A tyrosine on a surface loop is the landmark of this site on the FeoA family protein from an unclassified Hydrogenobaculum. Our binder is an antibody Fv, with VH and VL each numbered sequentially along its own chain. Every structure and outcome here is a prediction, with no laboratory measurement behind it.

Target sequence: MRLVEATQDKELKIKGYVVKGHNENPGWKRKLISMGIVPGVSVKILRKDDRNMILKVYNSRISICNCLADKVEVE

Starting design: VH: EVQLVQSGAEVKKPGESLKISCRGSGYIYEHDSTGWVRQMPGKGLEWMGIIYIDYGVTRYSPSFQGQVTISADKSINTAYLQWSSLKASDTAMYYCARQSAKFYYYPNVYDYWGQGTLVTVSS VL: DIQMTQSPSSLSASVGDRVTITCRASQSVSNKLNWYQQKPGKTPKLLIYAASSLQSGVPSRFSGSGSGTDFTLTISSLQPEDFATYYCQQSFNPLGLSFGQGTKVEIK

Predicted complex (target, then binder):
């Protein structure tokens, strides 16, 4: 399931990233990792709208666009 | 089998620079972090910082921010810990640590540790 | 910054004793709490992960419990090879770890 499709206020676990084409380490992936959005980490969607969401990652609130959330797999 | 091999013990004087290494072998989990841990003589374990070698993402403990540099060479699966100017208070054992792929859903569970690098800084 | 506080800082015990070590986090870490053993002059060794899961090859006399802020490591019947220092470590922060200060278990 993609993070962008996930239910608000549910504890989610990051599975990995959706990478297209030949570039295995795109700049958006590095950005996600630098925010603490890495495989095995638990996150929660606190708020989302048509364009953006606010994630809780450990004790931080992080804003990401839905375009970036569509690149993240969760369970 | 996975192994972490650290560079050998160092004896240094205050003000000298130093770069120690931690080379991994036998694992391919590209999402692993490498942690650096200090243990001062007779003291406990202190987390210094973390690097995701494959992504070049580095973070420091607030206590070590600006005190050391963590870096990596992905091509040889090696992480580094570096001082530009050593102090006597930097005398300690330094460990690197990583997790195996079996902890895919449990980030930063360190089941592999390097043997440690003893750094002695004395006048 | 998540602070981890262990109790006691040291203890003396005899072979066969039940030993209990506690770890308290300054804020909830869910079940993201790991336990390590370090013998004198040796590298740390993982014992317990995810609060209560036993690492492969670790004797069943070791167990972990707790969630949130309060965690316990128990050794049901202390053996000669168990005299060591034990550390808890939170892995709730994906970009930052914290260790407890350690609990030294000594021969009585």
């Amino acid at each position: 399931m993609r993070l962008v499709e996930a239910t608000q206020d549910k504890e989610l676990k990051i599975k990995g990233y959706v990478v297209k084409g030949h570039n295995e380490n795109p700049g958006w992936k590095r950005k996600l990792i630098s925010m603490g959005i890495v495989p095995g980490v638990s996150v929660k969607i606190l708020r989302k709208d048509d364009r953006n969401m606010i994630l809780k990652v450990y004790n931080s609130r992080i804003s990401i666009c839905n375009c970036l959330a569509d690149k993240v797999e969760v369970e | 089998e996975v192994q972490l091999v650290q560079s050998g013990a160092e004896v240094k004087k205050p003000g000298e620079s130093l770069k120690i290494s931690c080379r991994g072998s036998g694992y391919i989990y590209e999402h692993d972090s490498t942690g650096w841990v200090r243990q001062m003589p007779g003291k406990g374990l202190e987390w210094m910082g973390i690097i995701y070698i494959d992504y070049g993402v580095t973070r420091y403990s607030p206590s070590f921010q600006g005190q050391v540099t963590i870096s990596a060479d992905k091509s040889i699966n090696t992480a580094y810990l570096q001082w530009s100017s050593l102090k006597a208070s930097d005398t300690a054992m330094y460990y690197c640590a990583r997790q195996s792929a079996k902890f895919y859903y449990y980030p930063n569970v360190y089941d592999y540790w390097g043997q440690g690098t003893l750094v002695t800084v004395s006048s | 910054d998540i602070q981890m506080t262990q109790s006691p800082s040291s203890l003396s015990a005899s072979v066969g004793d039940r030993v209990t070590i506690t770890c308290r986090a300054s804020q909830s870490v869910s079940n993201k709490l790991n336990w390590y053993q370090q013998k004198p002059g040796k590298t740390p060794k993982l014992l317990i992960y995810a609060a209560s899961s036993l690492q492969s090859g670790v004797p069943s006399r070791f167990s972990g419990s707790g969630s949130g802020t309060d965690f316990t490591l128990t050794i049901s019947s202390l053996q000669p090879e168990d005299f060591a220092t034990y550390y808890c470590q939170q892995s709730f922060n994906p970009l930052g770890l914290s260790f407890g200060q350690g609990t030294k278990v000594e021969i009585k």

At the start, VL F92, N93 and P94 in CDR-L3 gather around that tyrosine, target Y58. CDR-H2 lies along the target helix bearing K29, R30, I33 and S34, while CDR-H1 and CDR-H3 meet near target P39. Each substitution is made on the template, meaning the best design so far, and judged against it.

## Design 1: VH H31F

VH H31F, in CDR-H1, is predicted to boost binding and becomes the template. The histidine rests against target Y17 and P39; phenylalanine keeps both and also reaches target I33. A nonpolar ring probably suits this hydrophobic patch better than a polar one. Elsewhere, VL K32 gains a hydrogen bond to the backbone of target G40, while VH Y55 loses one to target K29.

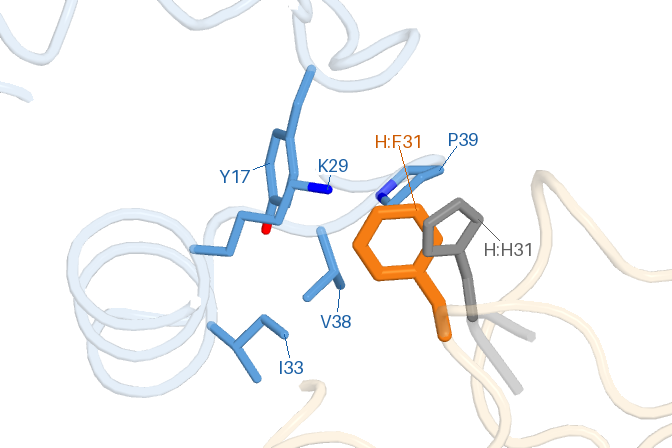
VH H31F is shown with the old side chain in gray, the new in orange, and target Y17, K29, I33, V38 and P39 in blue. Each close-up shows one of several predicted models, with close polar atoms joined by dashes; the discussion ignores those that don't recur across predictions.

## Design 2: VL P94L

With VL P94L, computed binding goes down sharply, so the proline stays. In CDR-L3 it nestles among target G36, V38, V41 and Y58, whereas the leucine design cannot be placed reliably. Leucine is also nonpolar, which suggests that proline's compact shape or its restraint on the backbone is what matters.

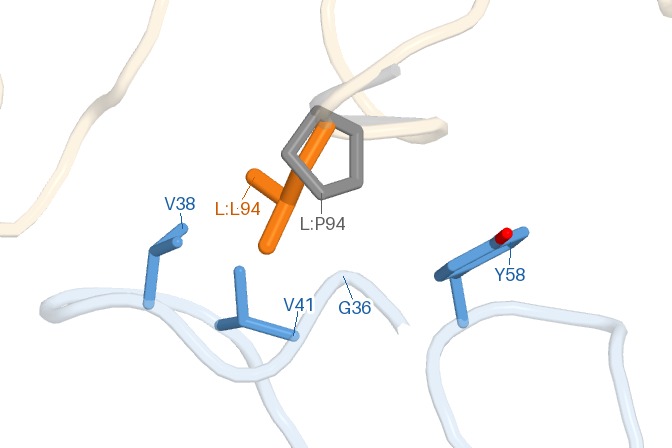
VL P94L is laid onto the template's pose, beside target G36, V38, V41 and Y58.

## Design 3: VH R59K

VH R59K, in CDR-H2, ranks far lower and is dropped. Arginine donates a hydrogen bond to the backbone of target S34; with lysine, no trustworthy complex emerges. The charge is unchanged, so the likely loss is arginine's longer reach and hydrogen-bonding geometry.

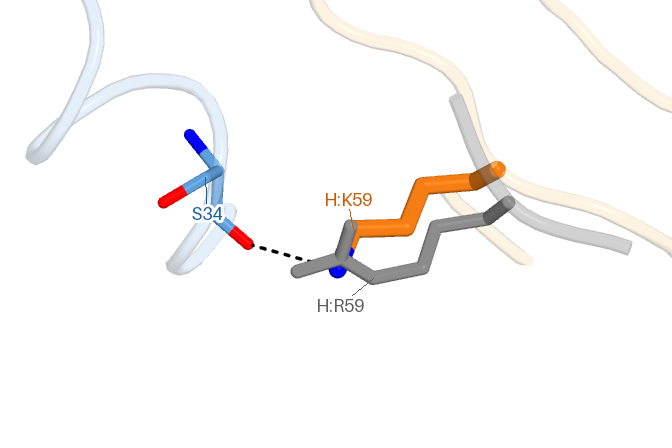
VH R59K is shown with target S34.

## Design 4: VH P107S

The predicted effect of VH P107S is strongly negative, and the template stands. This CDR-H3 proline sits against target G40, while serine only grazes target V38, P39 and V41. VH Y105 gains a backbone hydrogen bond to target K13, but VL K32 comes near that same positive residue, and VL P94 loses target Y58. A more flexible loop may unsettle the fit of both chains.

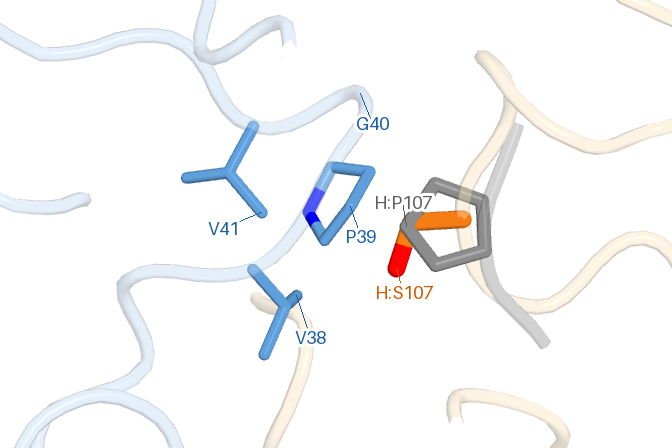
VH P107S appears with target V38, P39, G40 and V41.

## Design 5: VH D54N

VH D54N outperforms the template in silico and is carried forward with VH H31F. Neither residue at this CDR-H2 position touches the target consistently, although VH R59 now also presses against target S34. Removing the negative charge may help the loop settle, but no direct contact explains the gain.

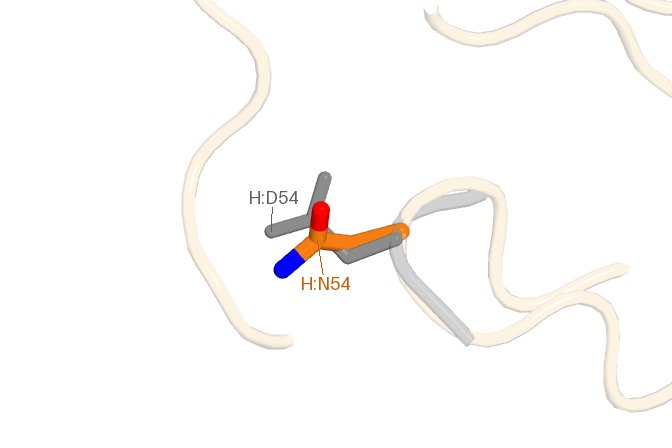
VH D54N is shown with no target residue close enough to draw.

## Design 6: VL N93M

VL N93M is predicted to diminish binding greatly, so asparagine remains. Both side chains lie against target Y58. VH Y52 picks up target V38, but VL Q27 loses its packing with target N59, and VL K32 approaches the like charge of target K13. Touching the tyrosine appears insufficient; a short polar residue may better preserve the shape of CDR-L3.

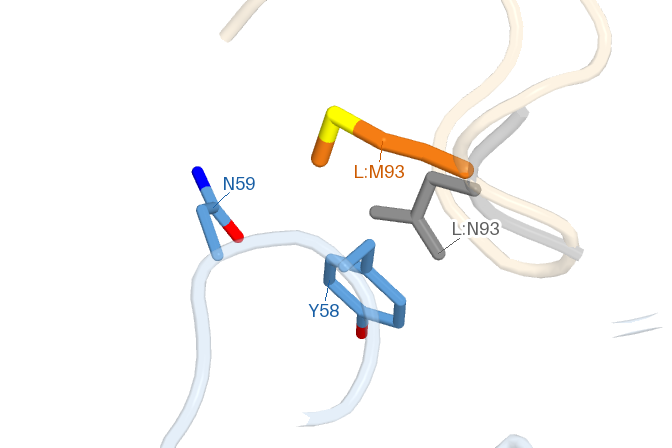
VL N93M is shown beside target Y58 and N59.

## Design 7: VH F103L

VH F103L ranks lower and is set aside. Neither side chain makes lasting contact with the target. VH Y52 gains target V38, but packing is lost between VH V57 and target R30, VL Q27 and target N59, and VL P94 and target V38. The ring may support CDR-H3 from within the antibody.

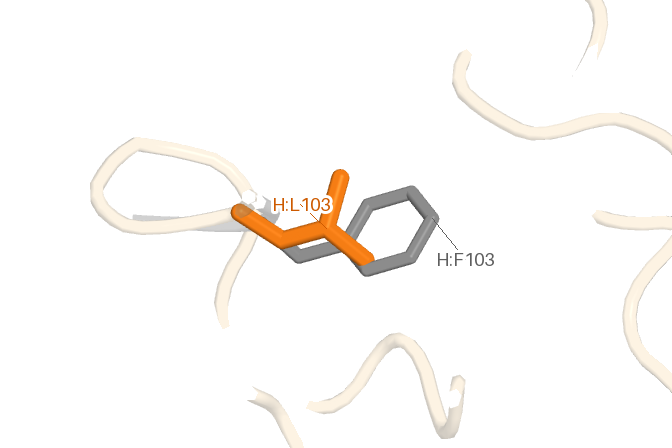
VH F103L appears with no target residue near enough to include.

## Design 8: VL L95F

VL L95F leaves computed binding about level, and the template keeps leucine. This CDR-L3 leucine touches target M35 and G36; phenylalanine adds target V57 and Y58, and VL I2 also reaches that tyrosine. However, VL Q27 no longer leans on target N59, nor VL P94 on target V38. The gains and losses plausibly cancel.

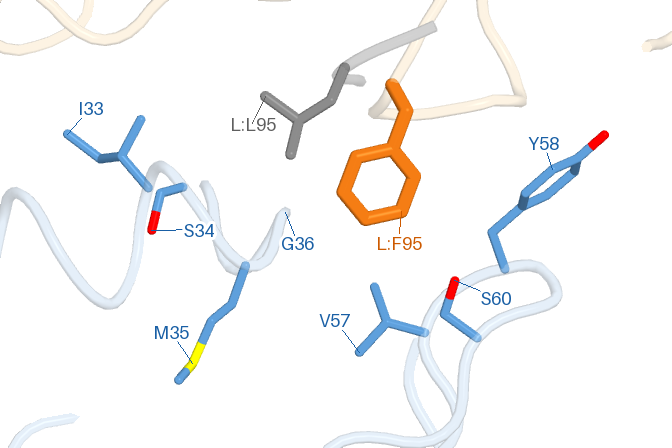
VL L95F is shown among target residues including M35, G36, V57 and Y58.

## Design 9: VL P94K

VL P94K underperforms badly in silico and is discarded. Proline's fit among target G36, V38, V41 and Y58 gives way to an uncertain binding mode. Like leucine, lysine removes the compact, rigid ring, and it also brings charge to a largely nonpolar spot.

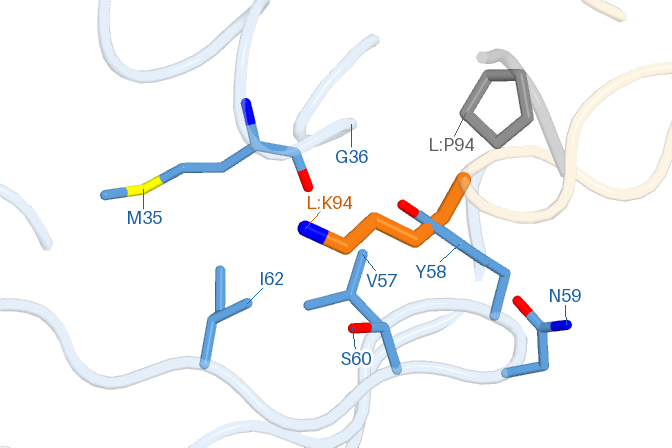
VL P94K is overlaid on the template's pose, near target M35, G36, V57, Y58 and N59.

## Design 10: VH Y104R

For VH Y104R, in CDR-H3, the predicted effect is negative, so tyrosine is retained. Its ring rests on target P39, whereas arginine merely brushes target P39 and G40. Aromatic faces pair well with proline rings, which may explain the preference. VH Y52 gains target V38, but VL P94 loses it, and VL Q27 loses its packing against target N59.

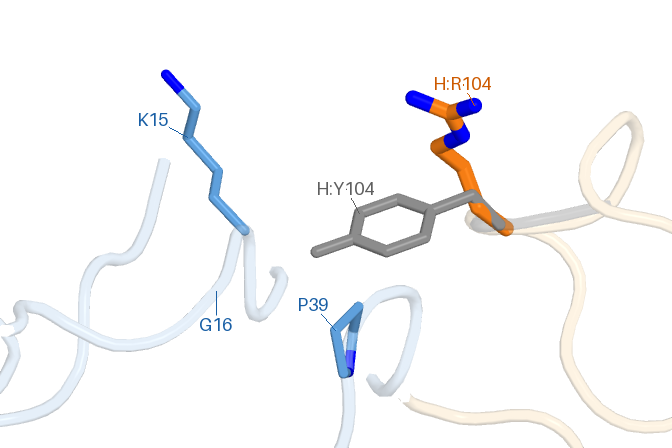
VH Y104R is shown with target K15, G16 and P39.

## Design 11: VL P94L

VL P94L, now on the template carrying VH D54N, again ranks far lower and is not kept. Proline's contacts with target G36, V38, V41 and Y58 are again replaced by an unreliable placement, so the change in CDR-H2 does not make leucine tolerable.

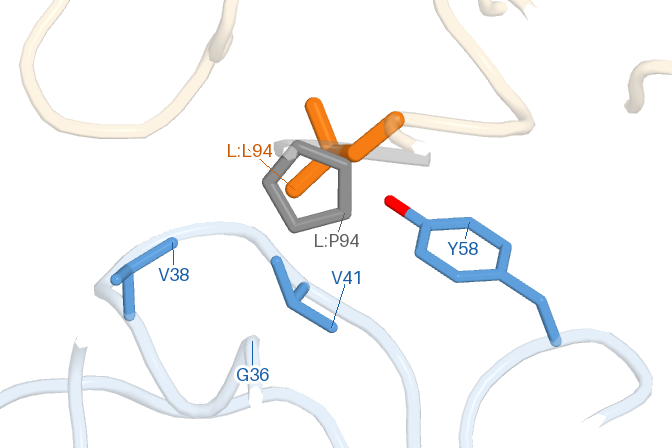
VL P94L appears with target G36, V38, V41 and Y58.

## Design 12: VL N93Y

Computed binding goes down steeply with VL N93Y, leaving the template unchanged. Asparagine contacts target Y58, but the tyrosine design finds no convincing arrangement on the target. Together with methionine, this suggests that the position accommodates larger, less polar residues poorly.

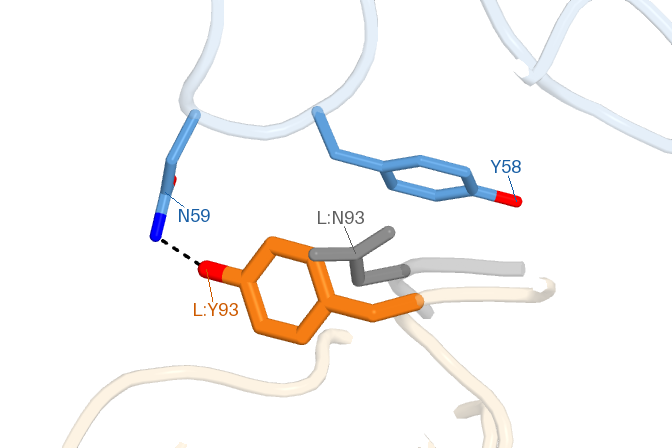
VL N93Y is shown next to target Y58 and N59.

## Design 13: VL L95G

VL L95G has a large negative predicted effect and is rejected. Glycine gives up leucine's contacts with target M35 and G36. Although VL I2 gains target Y58, packing also disappears between VH R59 and target S34, VL Q27 and target N59, and VL P94 and target V38. A nonpolar side chain here probably steadies the surrounding interface.

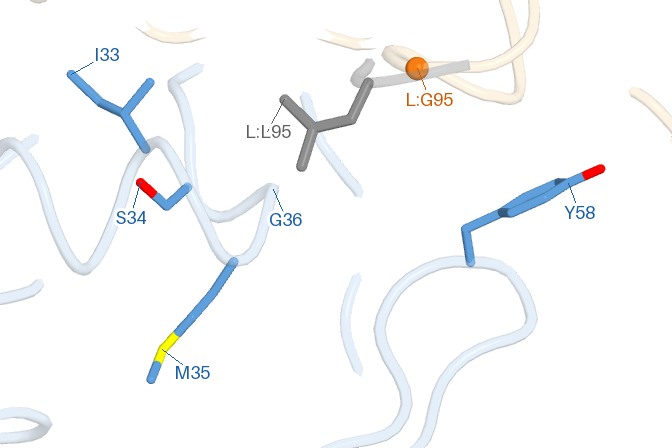
VL L95G is shown with target I33, S34, M35, G36 and Y58.

## Design 14: VL L95K

VL L95K is predicted to diminish binding severely, and leucine stays. Where leucine covers target M35 and G36, lysine yields no dependable model of the complex. Since phenylalanine is tolerated and glycine is not, this position seems to need bulk that is hydrophobic.

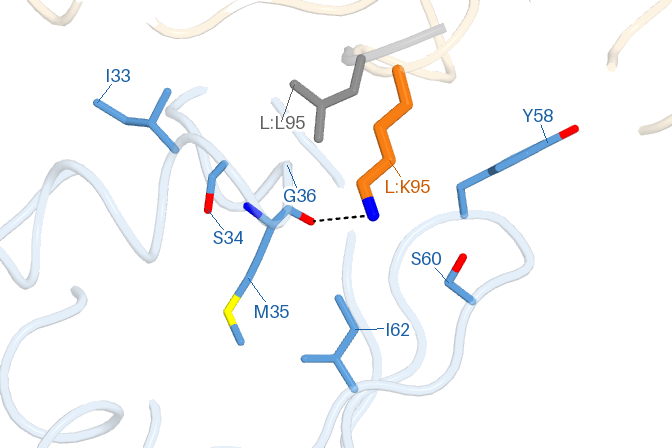
VL L95K appears among target residues including S34, M35, G36 and Y58.

## Design 15: VH I53L

With VH I53L, computed binding goes up, and the substitution joins the template. Neither isomer holds a steady contact with the target, but nearby VH Y55 regains its contact with target N25. Moving the side chain's branch point may subtly reposition CDR-H2.

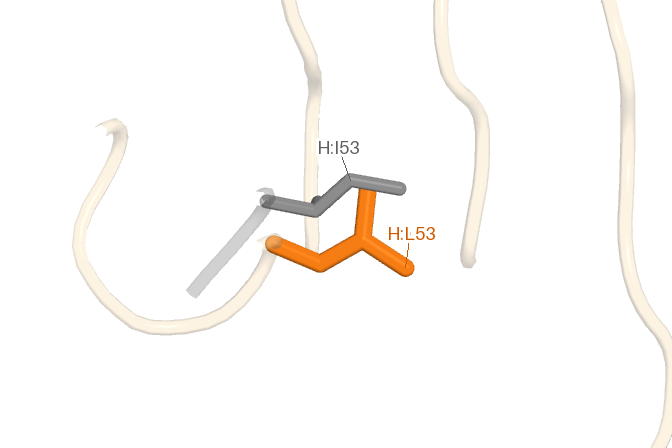
VH I53L is shown with no target residue within drawing range.

## What this target asks of a binder

The best design combines VH H31F, I53L and D54N. It ranks far higher than the start, and its interface is predicted with moderate confidence.

Final design: VH: EVQLVQSGAEVKKPGESLKISCRGSGYIYEFDSTGWVRQMPGKGLEWMGIIYLNYGVTRYSPSFQGQVTISADKSINTAYLQWSSLKASDTAMYYCARQSAKFYYYPNVYDYWGQGTLVTVSS VL: DIQMTQSPSSLSASVGDRVTITCRASQSVSNKLNWYQQKPGKTPKLLIYAASSLQSGVPSRFSGSGSGTDFTLTISSLQPEDFATYYCQQSFNPLGLSFGQGTKVEIK

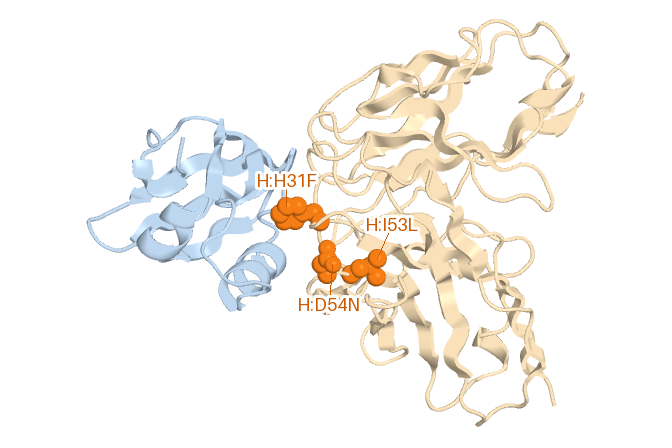
The whole final complex is shown with the target in pale blue, the binder in pale orange, and side chains that differ from the start as orange spheres.

The predictions favor aromatic side chains around target P39: phenylalanine at VH 31, which also covers target Y17, I33 and V38, and tyrosine at VH 104. Along the target helix, VH Y52, Y55 and V57 surround target I33, and VH E30 forms a salt bridge with target K29, though these binder positions are untested. Arginine is preferred at VH 59, where it bonds to the backbone of target S34. Leucine at VH 53 and asparagine at VH 54 appear to help indirectly.

Around target G36 and Y58, the models favor a small polar asparagine at VL 93, proline at VL 94, and leucine or phenylalanine at VL 95. They argue against replacing VL P94 or VH P107, enlarging VL N93, trimming VH F103, stripping the side chain from VL 95, or placing positive charge at VL 94, VL 95 or VH 104.